# Single-residue variants of a nanobody against 6-carboxy-5,6,7,8-tetrahydropterin synthase

The surface covered by the nanobody consisted of helical segments, adjoining loop residues and a small part of a strand on 6-carboxy-5,6,7,8-tetrahydropterin synthase from Cyanobacteriota. All structures and outcomes described here were computed, and none was measured.

Target sequence: MWIIYKEFSFEAAHQLPHHEGKCRRLHGHSFRGRVYVASDRLKTTGSETGMVMDFSVLKAHLDPLVKNHLDHYYLNDSLGLESPTSEAIAAWIFAKLEEAGVPGLHSVEVLETCTSAARYFSPRLSPLL

Starting nanobody sequence: QVQLQESGGGLVQPGGSLRLSCAASGFRIWAYVMSWVRQAPGEGREWVSGIRAISGSTDYADSVKGRFTIARDNVKNTLYLLMDSLKSDDTAVYYCAKTDNARNYRDLRTFDSWGQGTQVTVSS

Computed backbone of the complex, before any changes:
């Protein structure tokens, strides 16, 4: 079984209204994320031969989400979320990619700091990674 | 292809209870603001209740607060409206609806998908 990922980043603001600290107020972050796709097969024909999928395909699904909802937005409004934690953002991105029909969608990871991340997994796939 | 299918409507006496269901396909209901909207005979559509994406926090119109409960089952991908203490004023077609607009989810113009509706009739 193979797994591939595409990394992305965005600058955004959010508020976490249930937080007891400073995150309750509006604040911004440089977010990083990864979208993981898994397959037990590689393509055998065409320009994608030997790949799970071309990274440009995954990029084509990600770019509209980043451009239209994530980068330079206030996430509470743009994602329609009361409390856009790293966990909630990861789940939101996963749901949108699943809707778009991304084949083999495995998980989405969102990093709010250099050392901290939240990762949402497909309920149909093992979280062994 | 987004689809919403309501069920559970019917005839009930004042003070009675009903449970409406809305089966959704083509999207995850927990990723959107989901709402119940009703239309009484000869009137416009009225927002009744909503449940917010991810967090699942709920909101209600004043006319139904304390009597109606919105809930969702993320595994079955189904939205519910539990209606108690029903009154004749609650007689309407009830619609399930979807929006991604967190700030204006009471504004019916923001809804991008609607079900066919289910008739609720409260009469003695």
């Amino acid at each position: 079984m193979w797994i591939i990922y595409k990394e992305f980043s965005f600058e955004a603001a959010h508020q976490l209204p249930h937080h007891e600290g400073k995150c309750r107020r509006l604040h911004g972050h440089s977010f990083r994320g990864r979208v993981y796709v898994a397959s037990d097969r590689l393509k055998t024909t065409g320009s994608e031969t030997g790949m799970v999928m071309d990274f440009s395909v995954l990029k084509a699904h990600l770019d509209p989400l980043v451009k239209n909802h994530l980068d330079h937005y206030y996430l509470n409004d743009s994602l329609g979320l009361e409390s856009p934690t790293s966990e909630a953002i990861a789940a939101w991105i996963f749901a949108k990619l699943e809707e778009a029909g991304v084949p083999g969608l495995h998980s989405v990871e969102v990093l709010e700091t250099c050392t901290s991340a939240a990762r949402y997994f497909s309920p149909r796939l093992s979280p062994l990674l | 292809q987004v689809q919403l299918q309501e069920s559970g409507g019917g005839l009930v006496q004042p003070g009675g209870s009903l449970r409406l269901s809305c089966a959704a396909s083509g999207f995850r209901i927990w990723a959107y603001v989901m709402s119940w909207v009703r239309q009484a005979p000869g009137e416009g559509r009225e927002w009744v209740s909503g449940i917010r994406a991810i967090s699942g926090s709920t909101d209600y119109a004043d006319s139904v607060k304390g009597r109606f409960t919105i809930a969702r089952d993320n595994v079955k991908n189904t939205l519910y409206l539990l209606m108690d203490s029903l009154k004749s004023d609650d007689t309407a077609v009830y619609y399930c609806a979807k929006t991604d607009n967190a700030r204006n989810y009471r504004d019916l113009r923001t809804f991008d998908s609607w079900g066919q509706g289910t008739q609720v009739t409260v009469s003695s």

Residues were numbered sequentially along each chain, not by an antibody convention. Each candidate carried one change and was compared with the parent, meaning the best design up to that point.

(1) Leucine in place of Arg52, in the binder's CDR2, was predicted to strengthen binding. The starting design could not be placed reliably on the target, whereas this candidate adopted a defined pose with Leu52 against target Glu82. Charge alone would have favored arginine near a glutamate, so its length may have been the obstacle. The candidate became the parent.

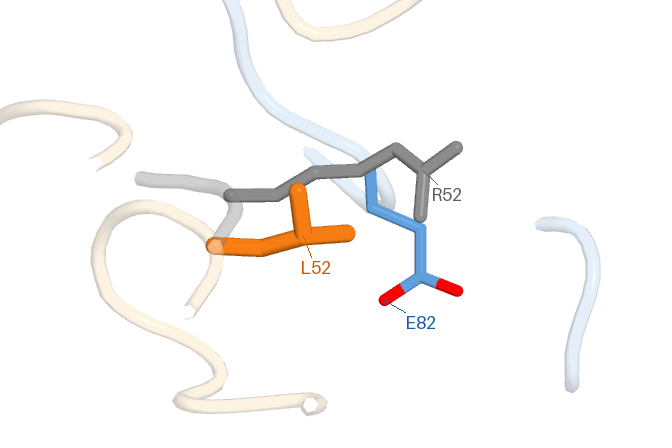
Leucine (orange) in place of binder Arg52 (gray) is shown with target Glu82 (blue), in the colors used for new, old and target residues in every close-up. Here and below, any dashes link polar atoms that lie close in one sampled model; a bond that most other predictions lack is treated as absent in the text.

(2) Glutamine in place of Asp100, in CDR3, left predicted binding about the same, and the parent was kept. The aspartate had only grazed target Leu79 and Gly80, and the glutamine added equally faint contacts with Ser78 and Trp92. Elsewhere, binder Arg28 replaced Phe27 and Tyr32 at target Glu99, and binder Ile54 reached target Ala91, without net benefit.

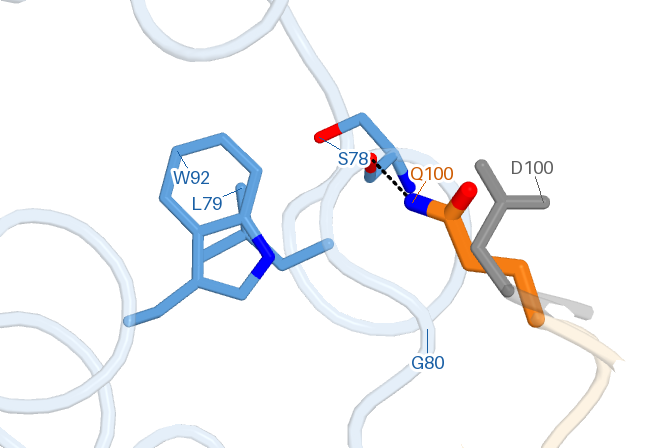
Glutamine in place of binder Asp100 is shown with target Ser78, Leu79, Gly80 and Trp92.

(3) With serine in place of Ala31, in CDR1, the candidate was level with the parent by the score and was not adopted. The alanine had brushed target Ala95, while the serine formed a hydrogen bond to target Lys96. Target Glu99 again traded binder Phe27 and Tyr32 for Arg28, and the new contacts may simply have offset those lost.

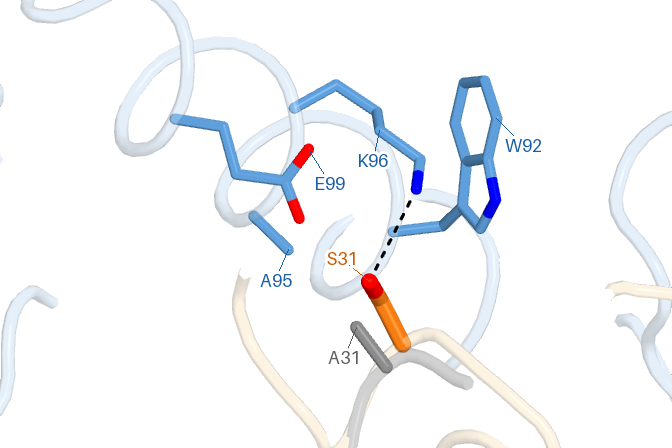
Serine in place of binder Ala31 is shown with target Trp92, Ala95, Lys96 and Glu99.

(4) Alanine in place of Ile54, in CDR2, was predicted to weaken binding greatly. The isoleucine had rested against target Leu81 and Ala88, and without it no reliable pose was found. A methyl group was probably too small to fill this hydrophobic site.

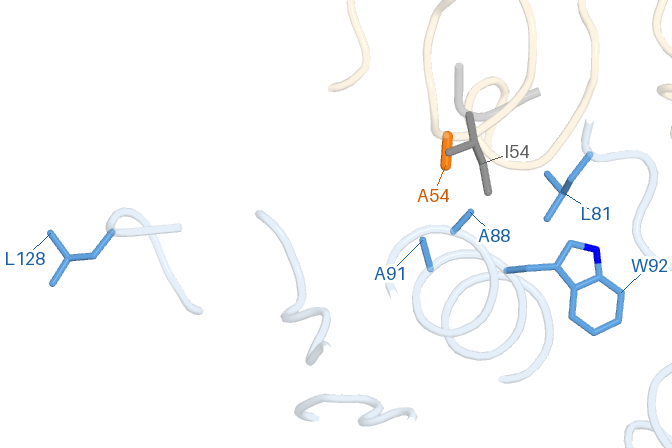
Alanine in place of binder Ile54 is shown with target Leu81, Ala88, Ala91 and Trp92.

(5) Asparagine in place of Leu52, in CDR2, made no appreciable difference to the score, so leucine stayed. Close contact with target Glu82 dwindled to a light touch. This suggested that the earlier gain owed more to removing arginine than to leucine's own packing.

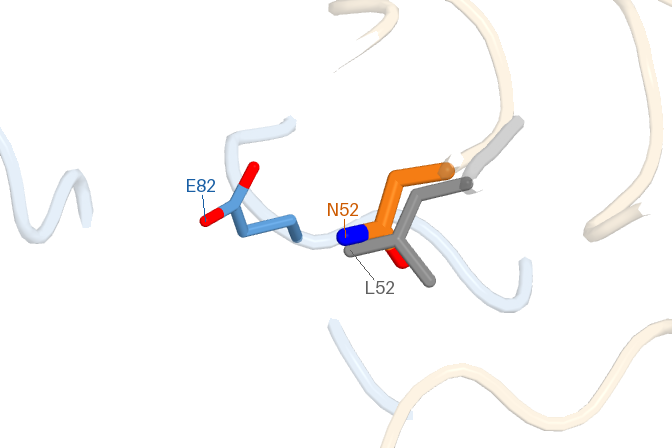
Asparagine in place of binder Leu52 is shown with target Glu82.

(6) Serine in place of Ala102, in CDR3, was inferior by the score. The alanine had lain against target Gly80 and Leu81, but the serine candidate's position on the target was uncertain. A hydroxyl may have been costly to bury against this largely nonpolar stretch of loop.

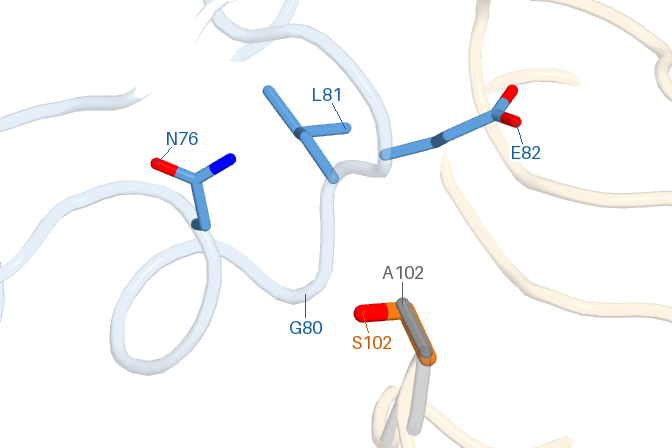
Serine in place of binder Ala102 is shown with target Asn76, Gly80, Leu81 and Glu82.

(7) For lysine in place of Tyr32, in CDR1, weaker binding was predicted. The tyrosine had hydrogen-bonded to target Lys96 and Glu99 and leaned on the latter, while the candidate lacked a dependable pose. A tyrosine hydroxyl can partner both residues, whereas lysine might suit the glutamate but repel Lys96.

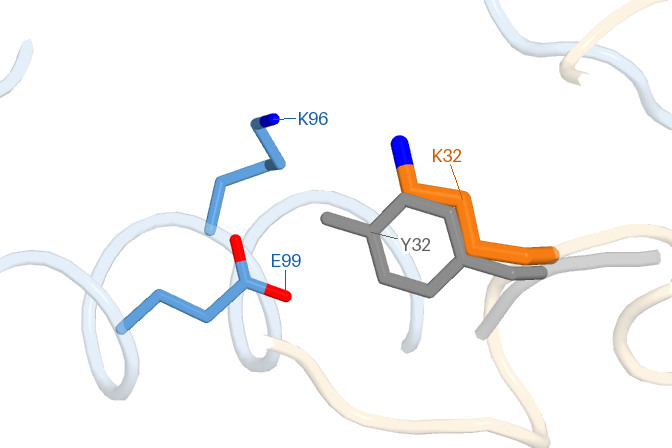
Lysine in place of binder Tyr32 is shown with target Lys96 and Glu99.

(8) Tyrosine in place of Ala102, in CDR3, was roughly neutral by the score and was not carried forward. The ring kept the contacts with target Gly80 and Leu81 and extended to Asn76 and Glu82, so there was room for bulk. However, binder Ser55 and Ser57 lost their hydrogen bonds to target Glu82, which possibly canceled the added packing.

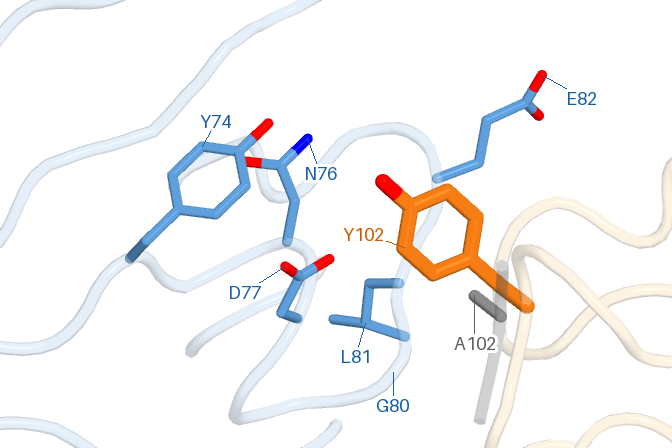
Tyrosine in place of binder Ala102 is shown with target Asn76, Gly80, Leu81 and Glu82.

(9) Leucine in place of Ile54, in CDR2, was predicted to weaken binding. The parent's fit against target Leu81 and Ala88 gave way to an uncertain placement. Because the two side chains match in size and are both hydrophobic, the site appeared to select for isoleucine's branching as well as its volume.

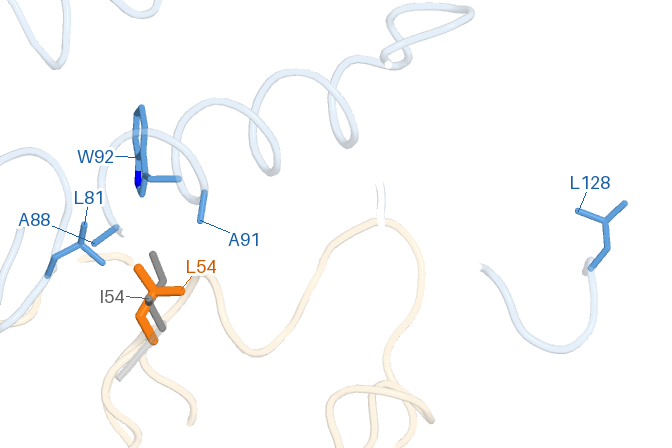
Leucine in place of binder Ile54 is shown with target Leu81, Ala88, Ala91 and Trp92.

(10) The candidate with tryptophan in place of Ala53, in CDR2, was far inferior by the score. The alanine had sat just within reach of target Gly80 and Leu81, and no convincing complex emerged with tryptophan. The indole probably found too little room beside that loop.

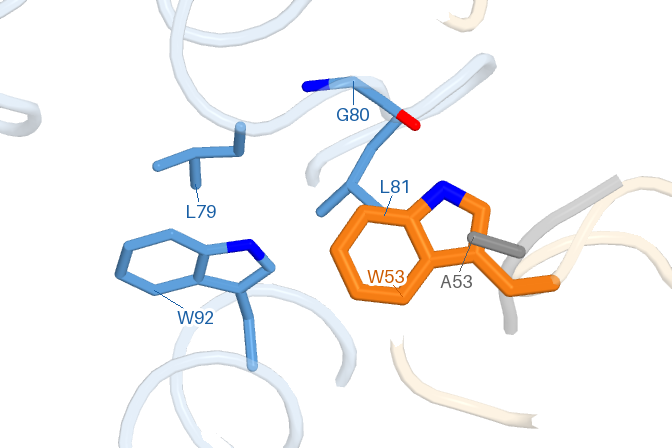
Tryptophan in place of binder Ala53 is laid onto the parent's pose, with target Leu79, Gly80, Leu81 and Trp92.

(11) Arginine in place of Ser57, in CDR2, was superior by the score and was carried into the new parent. A hydrogen bond to target Glu82 became a salt bridge, and this charge pairing plausibly drove the gain. Binder Arg28 also engaged target Glu98 and Glu99, while binder Phe27 and Tyr32 lost their packing against Glu99 and binder Ser55 lost its hydrogen bond to Glu82.

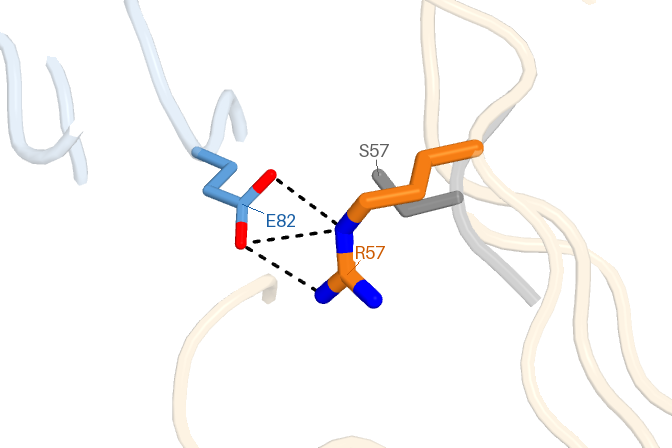
Arginine in place of binder Ser57 is shown with target Glu82.

(12) Tyrosine in place of Ala31, in CDR1, was predicted to weaken binding sharply. In this parent the alanine had skimmed target Trp92, Ala95 and Glu99. The tyrosine pressed against target Ala91, Ala95 and Tyr120 and hydrogen-bonded to the last, but the pose shifted, parting binder Arg28 from target Glu99 and binder Trp30 from target Ala95. Making room for the ring apparently cost more than its contacts returned.

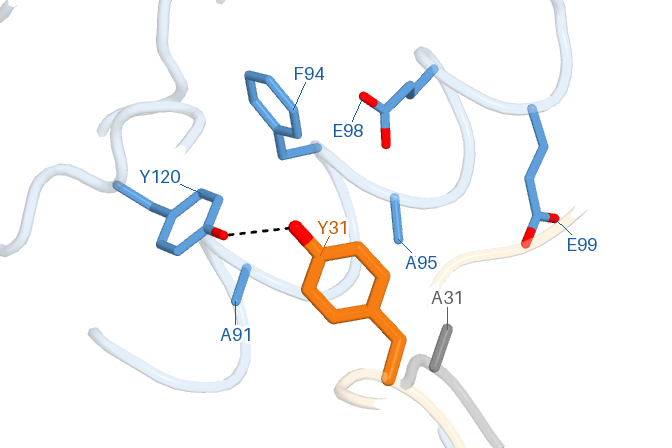
Tyrosine in place of binder Ala31 is shown with target Ala91, Ala95, Glu99 and Tyr120.

(13) With serine in place of Asp100, in CDR3, predicted binding was essentially unchanged, and the parent stood. Both side chains made only marginal contact with target Asp77 and Gly80. Together with the glutamine result, this implied that the position contributed little.

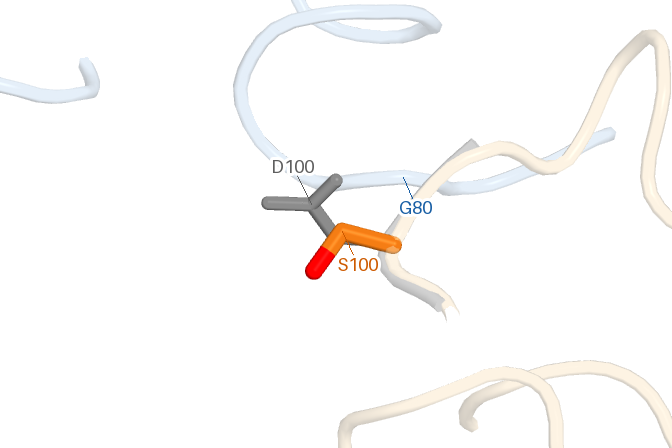
Serine in place of binder Asp100 is shown with target Gly80.

(14) Tyrosine in place of Trp30, in CDR1, was predicted to strengthen binding, and this candidate became the parent. The tryptophan had covered target Ala91, Ala95 and Tyr120. Of these the tyrosine kept only Ala95, but it added a hydrogen bond to target Glu98. A smaller ring with a polar tip seemed to suit the point where the helix surface turned from nonpolar to acidic.

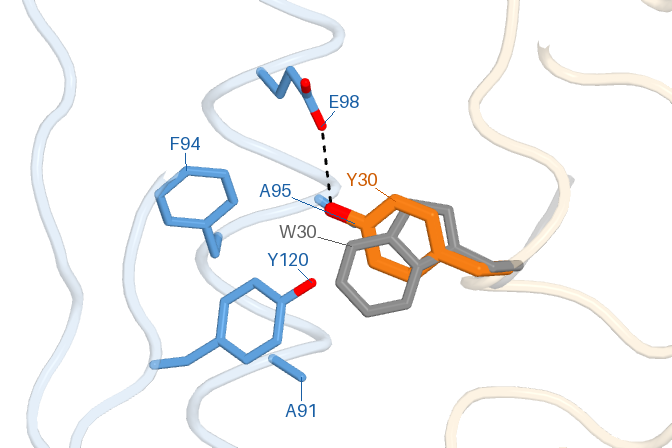
Tyrosine in place of binder Trp30 is shown with target Ala91, Ala95, Glu98 and Tyr120.

(15) Histidine in place of Arg28, in CDR1, proved inferior by the score. Packing against target Glu98 and Glu99 survived, as did the backbone hydrogen bond to Glu99. However, the salt bridge to Glu98 was reduced to a hydrogen bond, and binder Tyr30 lost its own bond to that residue. The shorter, mostly neutral histidine was presumably a poorer partner for the acidic pair.

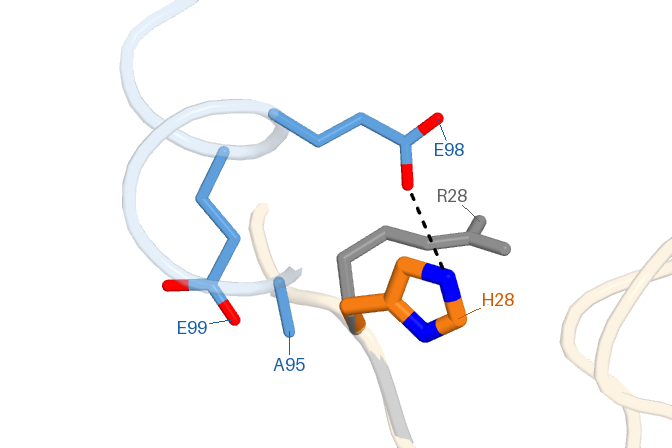
Histidine in place of binder Arg28 is shown with target Ala95, Glu98 and Glu99.

(16) For lysine in place of Ala53, in CDR2, much weaker binding was predicted. Faint contacts with target Gly80 and Leu81 became close ones, and the lysine hydrogen-bonded to the backbone of target Leu79. Binder Tyr32 and Arg57 gained contacts, but binder Leu52 and Ala102 lost theirs with target Glu82 and Leu81, respectively. The contacts alone did not explain so large a drop, although crowding or burial of a charge might.

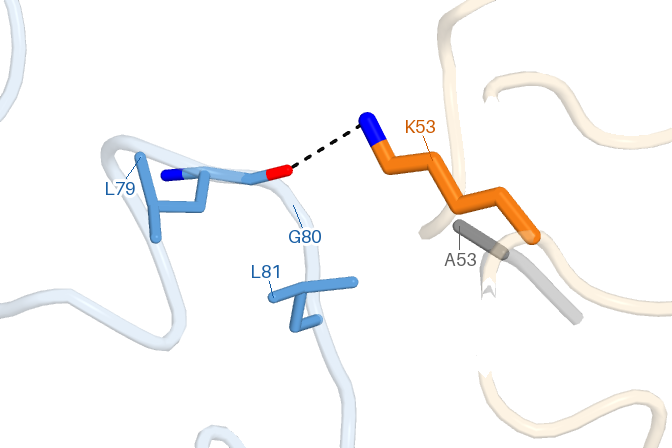
Lysine in place of binder Ala53 is shown with target Leu79, Gly80 and Leu81.

(17) Tryptophan in place of Ala31, in CDR1, was far inferior by the score. The alanine had lightly touched target Leu79, Trp92 and Ala95, whereas the candidate could not be positioned with confidence. As with tyrosine, the ring probably exceeded a space that accommodated alanine or serine.

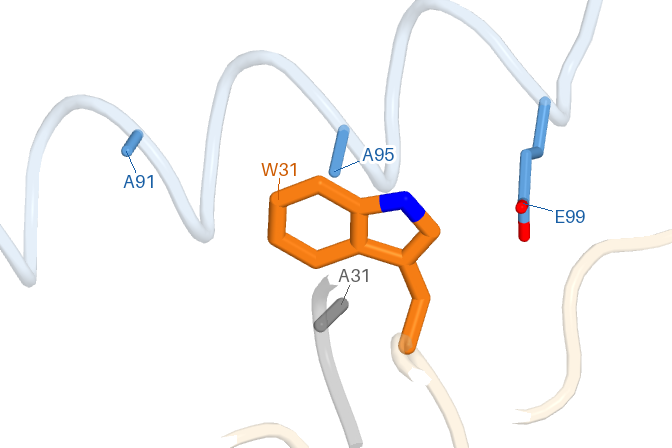
Tryptophan in place of binder Ala31 is shown with target Ala91, Ala95 and Glu99.

(18) Isoleucine in place of Ala53, in CDR2, was predicted to weaken binding severely. The alanine had grazed target Gly80 and Leu81, and no trustworthy pose remained after the change. Aromatic, charged and aliphatic replacements had all fared badly, which pointed to size as the shared cause.

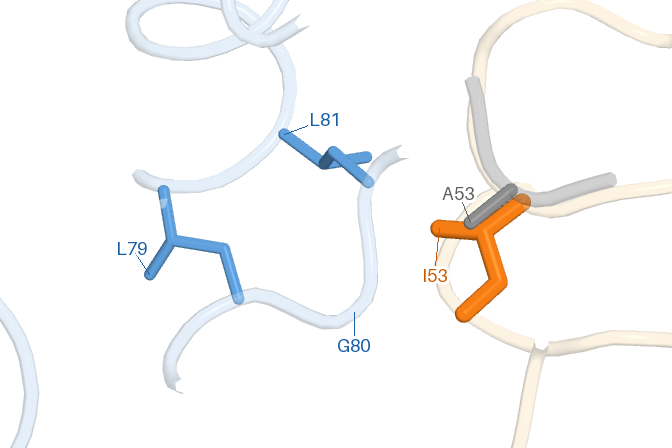
Isoleucine in place of binder Ala53 is shown with target Leu79, Gly80 and Leu81.

The best design overall was candidate 14, which combined leucine in place of Arg52, arginine in place of Ser57 and tyrosine in place of Trp30. It was far superior to the starting design by the score, and its interface was predicted with moderate confidence.

Final nanobody sequence: QVQLQESGGGLVQPGGSLRLSCAASGFRIYAYVMSWVRQAPGEGREWVSGILAISGRTDYADSVKGRFTIARDNVKNTLYLLMDSLKSDDTAVYYCAKTDNARNYRDLRTFDSWGQGTQVTVSS

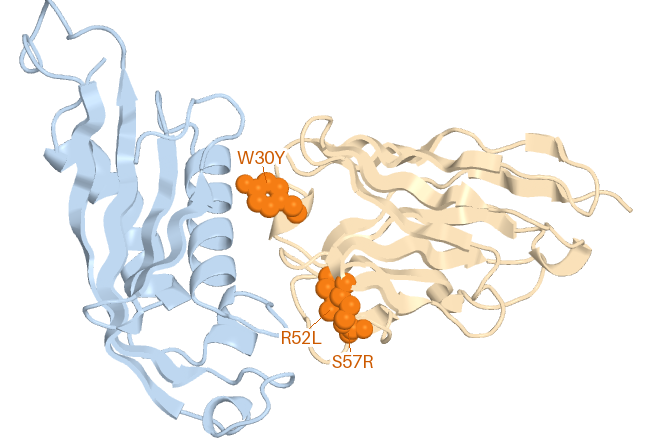
The whole final complex is shown with the target in pale blue, the binder in pale orange and the side chains that differ from the start as orange spheres.

Taken together, the predictions favored a closely fitted hydrophobic center flanked by partners for the target's charged residues. At the center, binder Ile54 lay against target Leu81, Ala88, Ala91 and Trp92, and neither alanine nor leucine could replace it. Around it, binder Arg28, Arg57 and Arg103 formed salt bridges with target Glu98, Glu82 and Asp77, respectively, although Arg103 was never varied. Tyrosine was favored at binder positions 30 and 32, where it hydrogen-bonded to target Glu98 and Lys96.

Elsewhere on the binder, position 52 accepted leucine or asparagine, position 102 accepted alanine or tyrosine against target Gly80 and Leu81, and position 100 was indifferent to the changes tried. The predictions favored avoiding arginine at 52, lysine at 32, histidine at 28 and serine at 102. They argued especially strongly against bulk at 31 and 53, where small side chains were preferred even when larger ones made more contacts.